Interviewer: What is the target, and where is the site?

Designer: It is a protein-disulfide isomerase from Gammaproteobacteria, and the site spans loops and helices. Every structure and binding outcome here is computed rather than measured.

Interviewer: The target sequence is: MVKVHYFFDPMCGWCYGATYLLAAIAANTEIMLTLHPGGMIDNKAIEPNFRSHILANDERIAKMTGAQFGEKYIQRVKGNDEMILDSFITARAILTAKQLGIAPLDMLKAIQQAHYVDGKQVNHPEVLEELSAKLGLEGAQWHKAMNANLGIEQEEIQKSQLLMQKLQVHGYPTLILEVNNKFIVLPHTELYGKPDEWRKLVDSYIRSDSSTSQTNM

The starting binder, a nanobody, is: QVQLVESGGGMVQPGGSLRLSCAASGFTLSSYIMSWVRRAPGKGPEWVSTIRPRTGIASYADSVKGRFTISRDNAKNTLYLQMNSLKPEDTALYYCARGSYGFDPLDFDHWGQGTQVTVSS

In silico complex, binder last:
């Protein structure tokens, strides 16, 4: 069994840029993909000087990964309105969606689209409810589950951070392949913009495991 | 205005201890990933330790594990590095740094001027 651990944060711009790499992994039925939320920033308004830093880094991300940053988002970052980043409520939304039968990656993509393209305030519960509805969930069901899950994000983020500590990885995004009790950090940053090479690299670890199985015939 | 001001460096003999402080202003320290980074003479930056927002979970470079402890005082908005069993190899300029949103672990958006630690007989 091949496992991939994706360490990410919903408010991480490089994670938004890397999300397209997860499509090849999620589509492969021989791979168990697990998402581990990071808890990078705790419900904080962005300082004015940091807004220019965000814009500069988003341009780098777009250049390296092909990710699109929407005009509404760009104007929001350039503007003077309060802009709060919250890794915890957004992680709770991903975990809540999972409990209700929605793939965590689908809710992550919805949050990233809402934030980085549509310029929406994803820390607001009503925005997260809108996203859940687009994914087919009923609003009262969503509201009830989000309230019942208060604190689950703290527990899952803590587990994620302890696993990163054990594996001696520290940043986001990080992709770790687990096969035959070995952990391998995938070199995803070297393969931005190279989707065929990325797919071949991932497949090579699956074929290596299949070659081991073939020797039993 | 985001500022990070390190202090507590100095000269110490091998086996000694020092406690570094980093006073943060213009932001809430406990809401961000915070790190200590050092630069030894003639070498590039070396990550030393990180503490995570809210949870307080800490990580350490192998070279300092078991000897150094990162901590914070949220009421004083101050980051600390307790350094025990110091070695000559720990001689460096030590920086307090705030982590970028999801970049490489050594990709910091703010850091201070540093405080010198010298370990020598």
């Amino acid at each position: 069994m091949v496992k991939v651990h994706y360490f990410f944060d919903p408010m991480c711009g490089w994670c938004y840029g890397a999300t397209y790499l997860l499509a090849a992994i999620a589509a492969n039925t021989e791979i168990m993909l697990t998402l581990h939320p990071g808890g990078m920033i705790d419900n904080k308004a962005i300082e004015p000087n940091f807004r220019s830093h965000i814009l500069a880094n988003d341009e780098r991300i777009a250049k390296m990964t092909g990710a699109q940053f929407g005009e509404k988002y760009i104007q929001r970052v350039k503007g003077n309105d309060e802009m709060i980043l919250d890794s915890f409520i957004t992680a709770r939304a991903i975990l809540t969606a999972k409990q209700l039968g929605i793939a965590p990656l689908d809710m992550l993509k919805a949050i990233q689209q809402a934030h980085y393209v549509d310029g929406k305030q994803v820390n607001h519960p009503e925005v997260l409810e809108e996203l859940s509805a687009k994914l087919g969930l009923e609003g009262a069901q969503w509201h009830k589950a989000m309230n019942a899950n208060l604190g689950i994000e703290q527990e899952e983020i803590q587990k994620s951070q302890l696993l990163m500590q054990k594996l001696q990885v520290h940043g986001y995004p990080t992709l770790i392949l687990e096969v035959n009790n070995k952990f391998i950090v995938l070199p995803h940053t070297e393969l931005y913009g190279k989707p065929d090479e990325w797919r071949k690299l991932v497949d090579s670890y699956i074929r290596s495991d299949s070659s081991t199985s073939q020797t039993n015939m | 205005q985001v500022q990070l001001v390190e202090s507590g460096g100095g000269m110490v003999q091998p086996g000694g201890s020092l406690r570094l402080s980093c006073a943060a202003s213009g932001f809430t320290l406990s809401s961000y990933i915070m790190s200590w980074v050092r630069r030894a003479p003639g070498k590039g930056p070396e990550w030393v330790s990180t503490i995570r927002p809210r949870t307080g979970i800490a990580s350490y470079a192998d070279s300092v594990k078991g000897r150094f402890t990162i901590s914070r005082d949220n009421a004083k908005n101050t980051l600390y590095l307790q350094m025990n069993s110091l070695k000559p190899e720990d001689t460096a300029l030590y920086y307090c740094a705030r982590g970028s949103y999801g970049f490489d672990p050594l990709d910091f958006d703010h850091w201070g001027q540093g405080t010198q630690v010298t370990v020598s007989s």

Numbering runs sequentially along each chain, without an antibody scheme. What does S31I+Y101L do?

Designer: Binder Ser31, in CDR1, pairs backbones with target Asp42 and touches Lys44; binder Tyr101, in CDR3, rests against target Phe50 and Ile54. Predicted affinity is much lower. No reliable pose emerges, and neither replacement can be blamed alone.

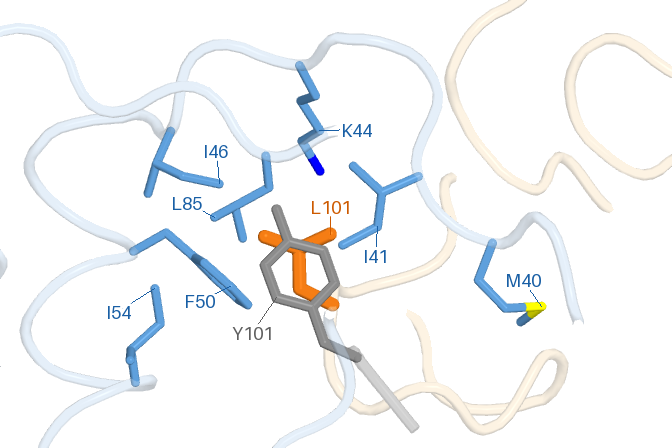
Y101L, with the old side chain gray, the new one orange, and target residues including Phe50 and Ile54 blue. Each close-up shows one of several predicted models, with close polar atoms joined by dashes; only those that persist from model to model count as bonds in the text.

Interviewer: And L106D?

Designer: Leu106, in CDR3, has no lasting target contact. The candidate comes out ahead in the prediction and becomes the incumbent, the design later replacements build on. Asp106 only grazes target His53, but the pose shifts, bringing binder Phe103 against target Met40, so the benefit may be indirect.

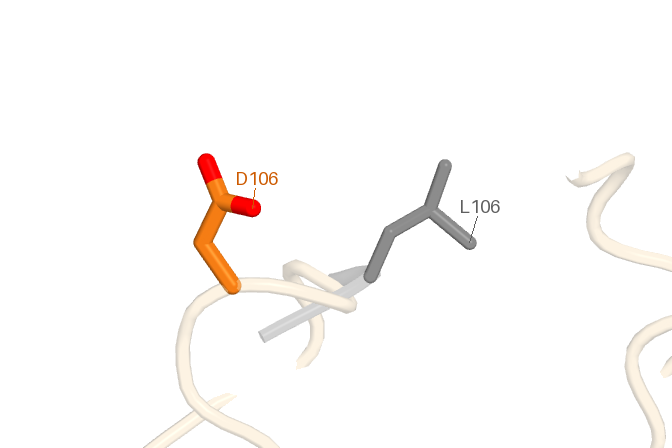
L106D, with the old binder overlaid on the new pose and no target residue near enough to draw.

Interviewer: What about Y101L alone?

Designer: Binder Tyr101 now touches target Ile46 and Phe50 and hydrogen-bonds to the Glu47 backbone. Predicted binding is greatly reduced, with no dependable pose. In this setting, its ring and hydroxyl probably help anchor CDR3.

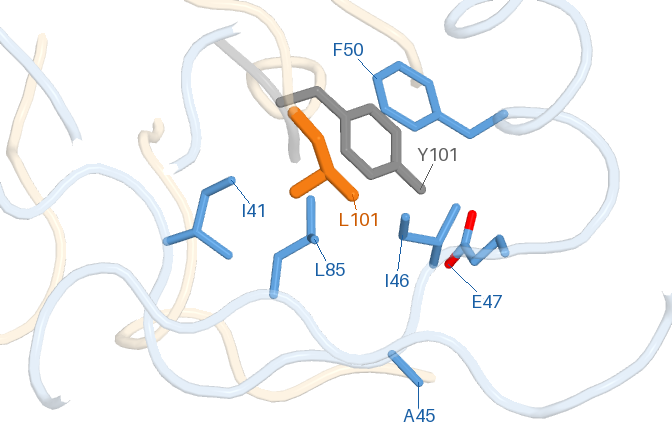
Y101L beside target Ile46, Glu47 and Phe50.

Interviewer: How does R52K+G102A fare?

Designer: Arg52, in CDR2, hydrogen-bonds to target Tyr172 and the Gly38 backbone and touches Gln161; Gly102, in CDR3, brushes target Met40. The pair is computed to be strongly unfavorable. Lys52 keeps only Gln161, and Ala102 skims target Cys12, Trp14 and Asn57. Losing arginine's hydrogen bonds may contribute.

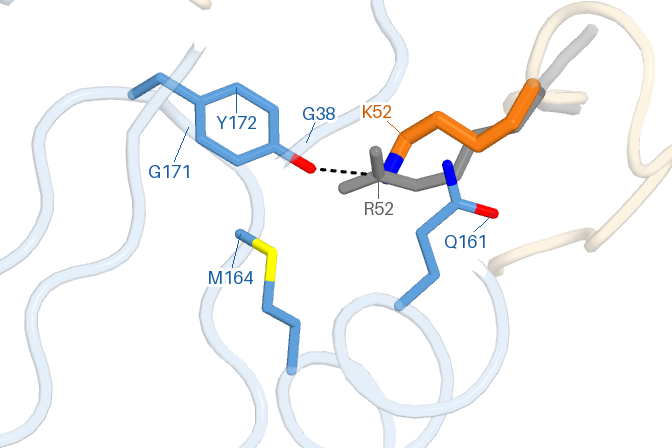
R52K near target Gly38, Gln161 and Tyr172.

Interviewer: And I33T+T55R+Y101F?

Designer: Ile33, in CDR1, touches target Met40; Thr55, in CDR2, hydrogen-bonds to target Gln161; binder Tyr101 holds target Ile46, Glu47 and Phe50. This candidate is predicted to bind worse. Thr33 hydrogen-bonds to Met40 and Phe101 finds hydrophobic partners, but Arg55 makes little contact. Binder Arg52 loses its hydrogen bonds as the pose moves, perhaps outweighing the gains.

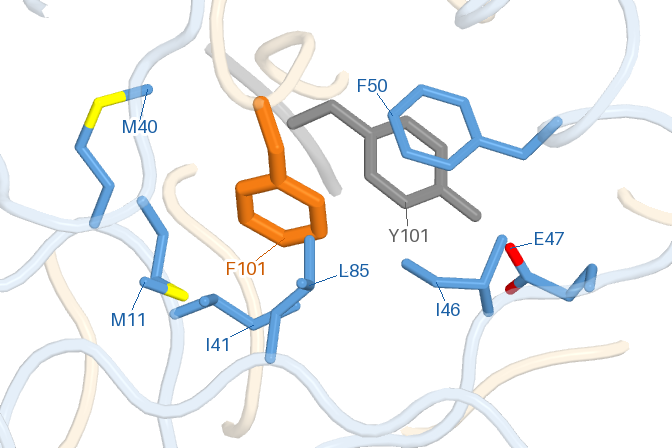
Y101F among target Met40, Ile41, Phe50 and Leu85.

Interviewer: What happens with R98K+Y101A?

Designer: In CDR3, Arg98 forms a salt bridge with target Glu47, whose backbone also bonds to binder Tyr101. Predicted affinity is far lower, and the pose is uncertain. Both holds on that loop may be weakened.

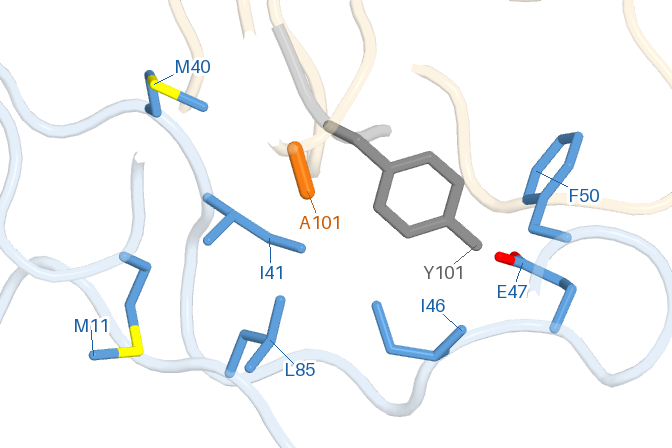
Y101A near target Ile46, Glu47 and Phe50.

Interviewer: And I33K+I57L+S100L?

Designer: Binder Ile33 meets target Met40; Ile57, in CDR2, lies along the target helix from Gln158 to Gln165; Ser100, in CDR3, grazes target Ile41. The candidate comes out far behind in the prediction, without a trustworthy pose. A charge beside nonpolar Met40 is one possible cause.

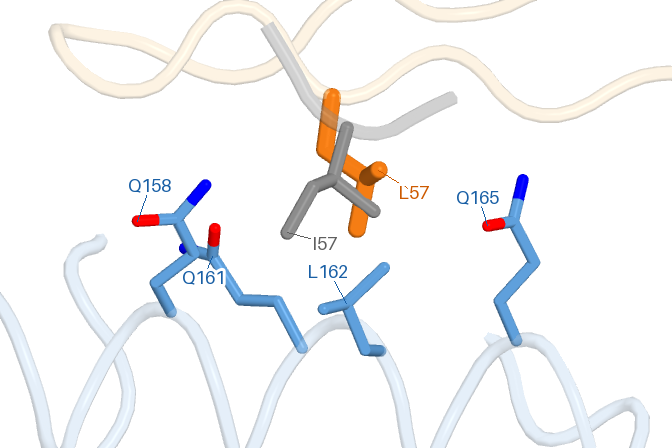
I57L by target Gln158, Gln161, Leu162 and Gln165.

Interviewer: What does R52L do?

Designer: Binder Arg52 still engages target Gly38, Gln161 and Tyr172. Predicted binding is reduced. Leucine touches only Gln161, and its side chain cannot hydrogen-bond, which probably matters in this pose.

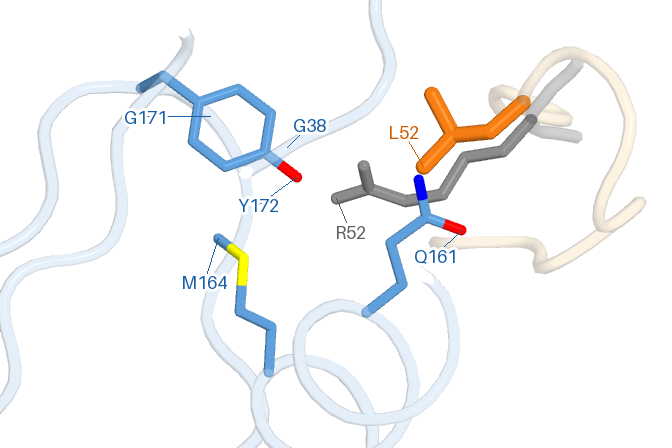
R52L beside target Gly38, Gln161 and Tyr172.

Interviewer: How about I33M+S100F?

Designer: Binder Ile33 rests on target Met40, while binder Ser100 scarcely reaches target Ile41. Predicted affinity is higher, making this the incumbent. Met33 keeps Met40, and Phe100 nestles against target Met40, Ile41, Phe50 and Leu85 in a shifted pose. Covering that hydrophobic patch plausibly helps, though neither replacement is isolated.

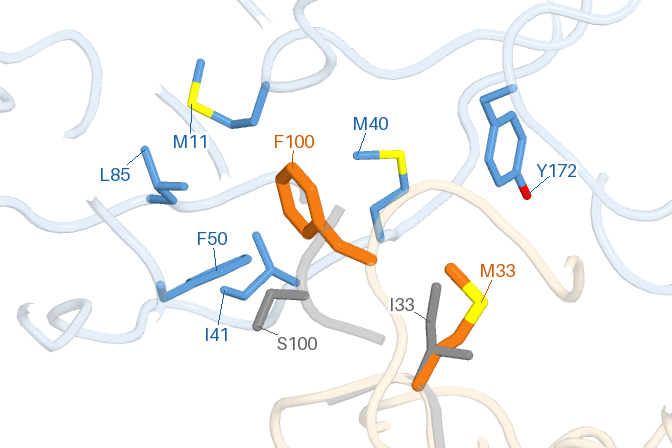
S100F and I33M near target Met40, Ile41 and Phe50, with the old binder overlaid on the new pose.

Interviewer: And I57L+F103H?

Designer: Binder Ile57 touches target Gln158, Gln161 and Leu162; Phe103, in CDR3, leans on target His170 and pairs backbones with it. This is predicted to bind much worse. Leu57 trades Gln158 for target Gln165, and His103 keeps the packing but loses the backbone bond. Either change could contribute, but the contacts hardly explain so large a drop.

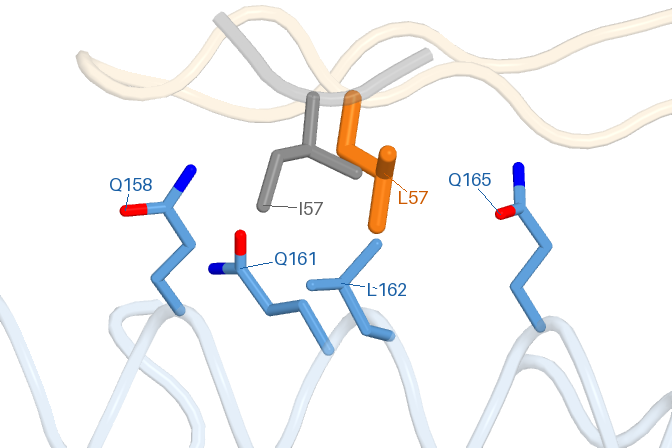
I57L against target Gln161, Leu162 and Gln165.

Interviewer: What about R52L+Y101L+P105L+D109Y?

Designer: Binder Arg52 and Tyr101 both hydrogen-bond to target Tyr172, with Tyr101 now also touching target Cys12, Trp14 and Asn57. In CDR3, Pro105 has no steady partner, and Asp109 touches target Phe50 and His53 near the like-charged Glu47. Predicted binding is improved, and this becomes the incumbent.

The pose shifts: Leu52 touches target Gln161, Leu101 packs against and backbone-bonds to target His170, Leu105 stays free, and Tyr109 meets Phe50. Binder Met33 gains a backbone bond with target Met40. Relieved repulsion may help. R52L and Y101L were each unfavorable alone, so their effects apparently depend on their surroundings.

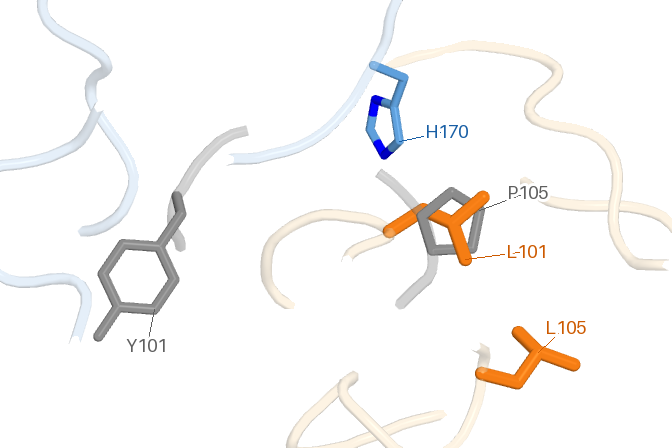
Y101L and P105L with target His170, the old binder overlaid on the new pose.

Interviewer: And Y32K+M33W+R54Y+L101S?

Designer: In CDR1, Tyr32 touches target Ile41 and Lys44, and Met33 holds target Met40 and Tyr172. Arg54, in CDR2, salt-bridges target Asp42, and binder Leu101 meets target His170. The set is computed to be highly unfavorable. No credible pose remains, possibly because several anchors change together.

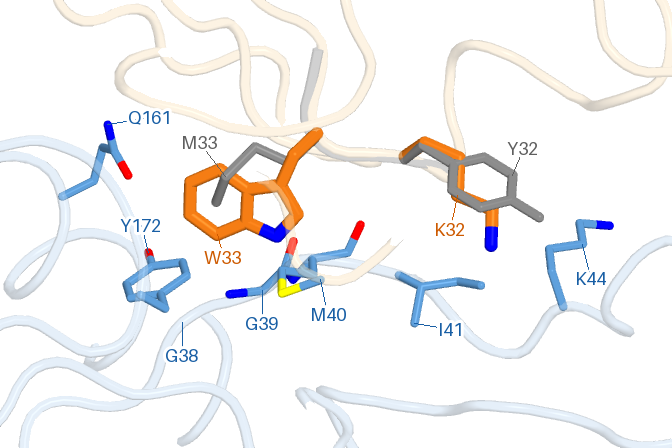
M33W and Y32K near target Met40, Ile41 and Lys44, with the variant overlaid on the earlier pose.

Interviewer: What does M33Y do?

Designer: Binder Met33 lies against target Met40 and Tyr172. Predicted affinity is much lower. Tyrosine still touches Met40 but loses the backbone bond and the Tyr172 contact, suggesting that a rigid ring fits less well than a flexible chain.

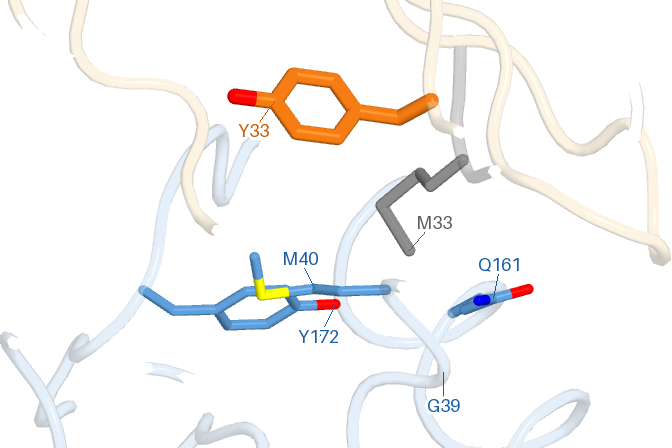
M33Y beside target Met40 and Tyr172.

Interviewer: And L52F?

Designer: Binder Leu52 touches target Gln161. The candidate comes out behind in the prediction. Phenylalanine adds target Met164 and Tyr172, but binder Met33 loses Tyr172 and binder Pro53 loses target Phe88. The ring may displace its neighbors.

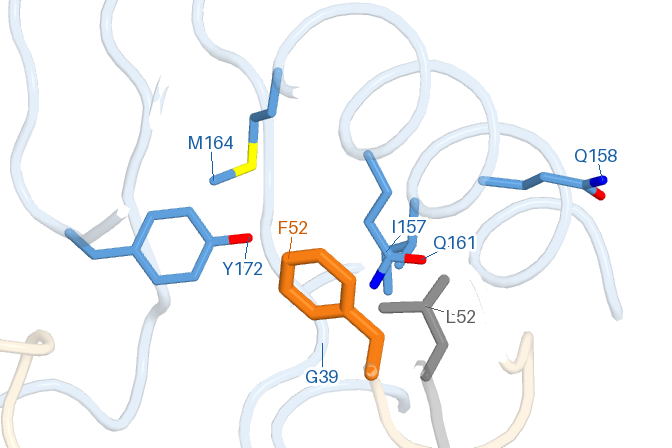
L52F among target Gln161, Met164 and Tyr172.

Interviewer: How does T28S+T55K+D107S fare?

Designer: Thr28, in CDR1, grazes target Lys44; binder Thr55 touches target Gln154; Asp107, in CDR3, salt-bridges target Arg60. It is predicted to bind better and becomes the incumbent. Ser28 remains marginal, Lys55 makes a backbone hydrogen bond with target Gln158, and Ser107 hydrogen-bonds to target Trp14 and, through backbone, His53. These bonds may together outweigh the lost bridge.

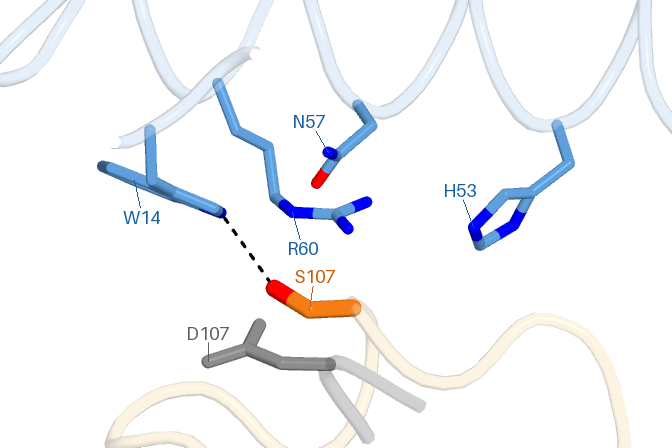
D107S near target Trp14, His53 and Arg60.

Interviewer: And S28E+S31E+L52I+S59F?

Designer: Binder Ser28 skims target Lys44, and binder Ser31 pairs backbones with target Asp42. In CDR2, Leu52 touches target Gln161 and Ser59 hydrogen-bonds to it. Predicted binding is sharply reduced. Glu28 has no stable partner, Glu31 salt-bridges Lys44, Ile52 keeps Gln161, and Phe59 reaches target Met164, Gln165 and His170. The pose shifts and CDR1 loses its backbone bonds to target Met40 and Asp42, a plausible cost.

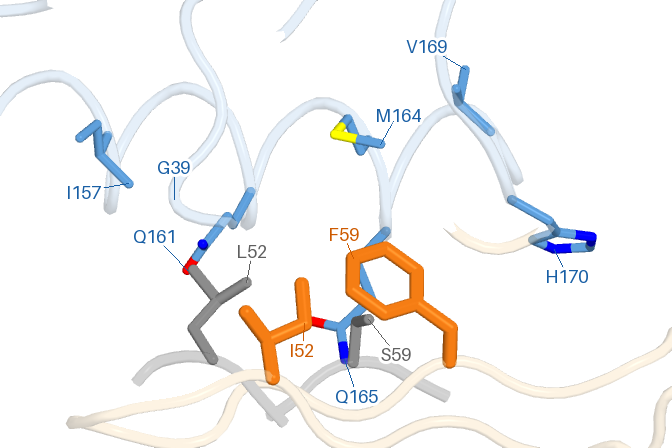
S59F and L52I near target Gln161, Met164, Gln165 and His170.

Interviewer: Which design is best overall?

Designer: The incumbent that adds T28S+T55K+D107S. Its predicted affinity is far higher than the start's, and its interface is modelled with confidence.

Its sequence is: QVQLVESGGGMVQPGGSLRLSCAASGFSLSSYMMSWVRRAPGKGPEWVSTILPRKGIASYADSVKGRFTISRDNAKNTLYLQMNSLKPEDTALYYCARGFLGFDLDSFYHWGQGTQVTVSS

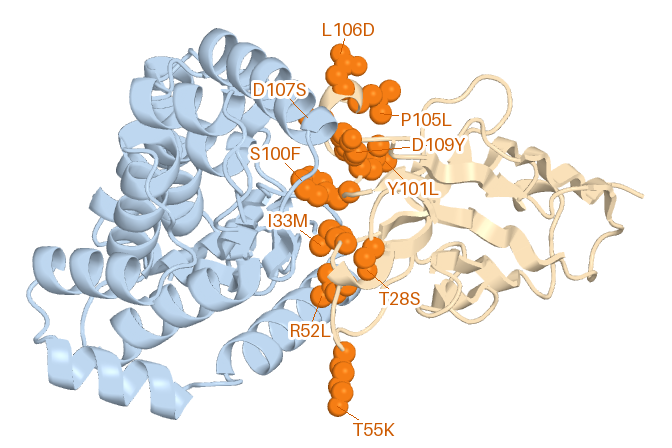
The final complex, with the target pale blue, the binder pale orange, and side chains that differ from the start as orange spheres.

Interviewer: What does this target want from a binder?

Designer: The predictions favor backbone pairing from binder Ser31 and Met33 to target Asp42 and Met40, with flexible Met33 and aromatic Phe100 covering target Met40 and Tyr172. Binder Arg54 supplies positive charge to target Asp42 and Glu153, as binder Arg98 does to target Glu47. In CDR3, the favored combination puts leucine at 101 by target His170, small polar serine at 107 by target Trp14, and uncharged tyrosine at 109 on target Phe50, though these arrive alongside other replacements.

The predictions disfavor tyrosine at binder position 33 and phenylalanine at 52, and they accept leucine at 52 or 101 only with accompanying changes. They also argue against adding side-chain contacts at the expense of CDR1's backbone pairing.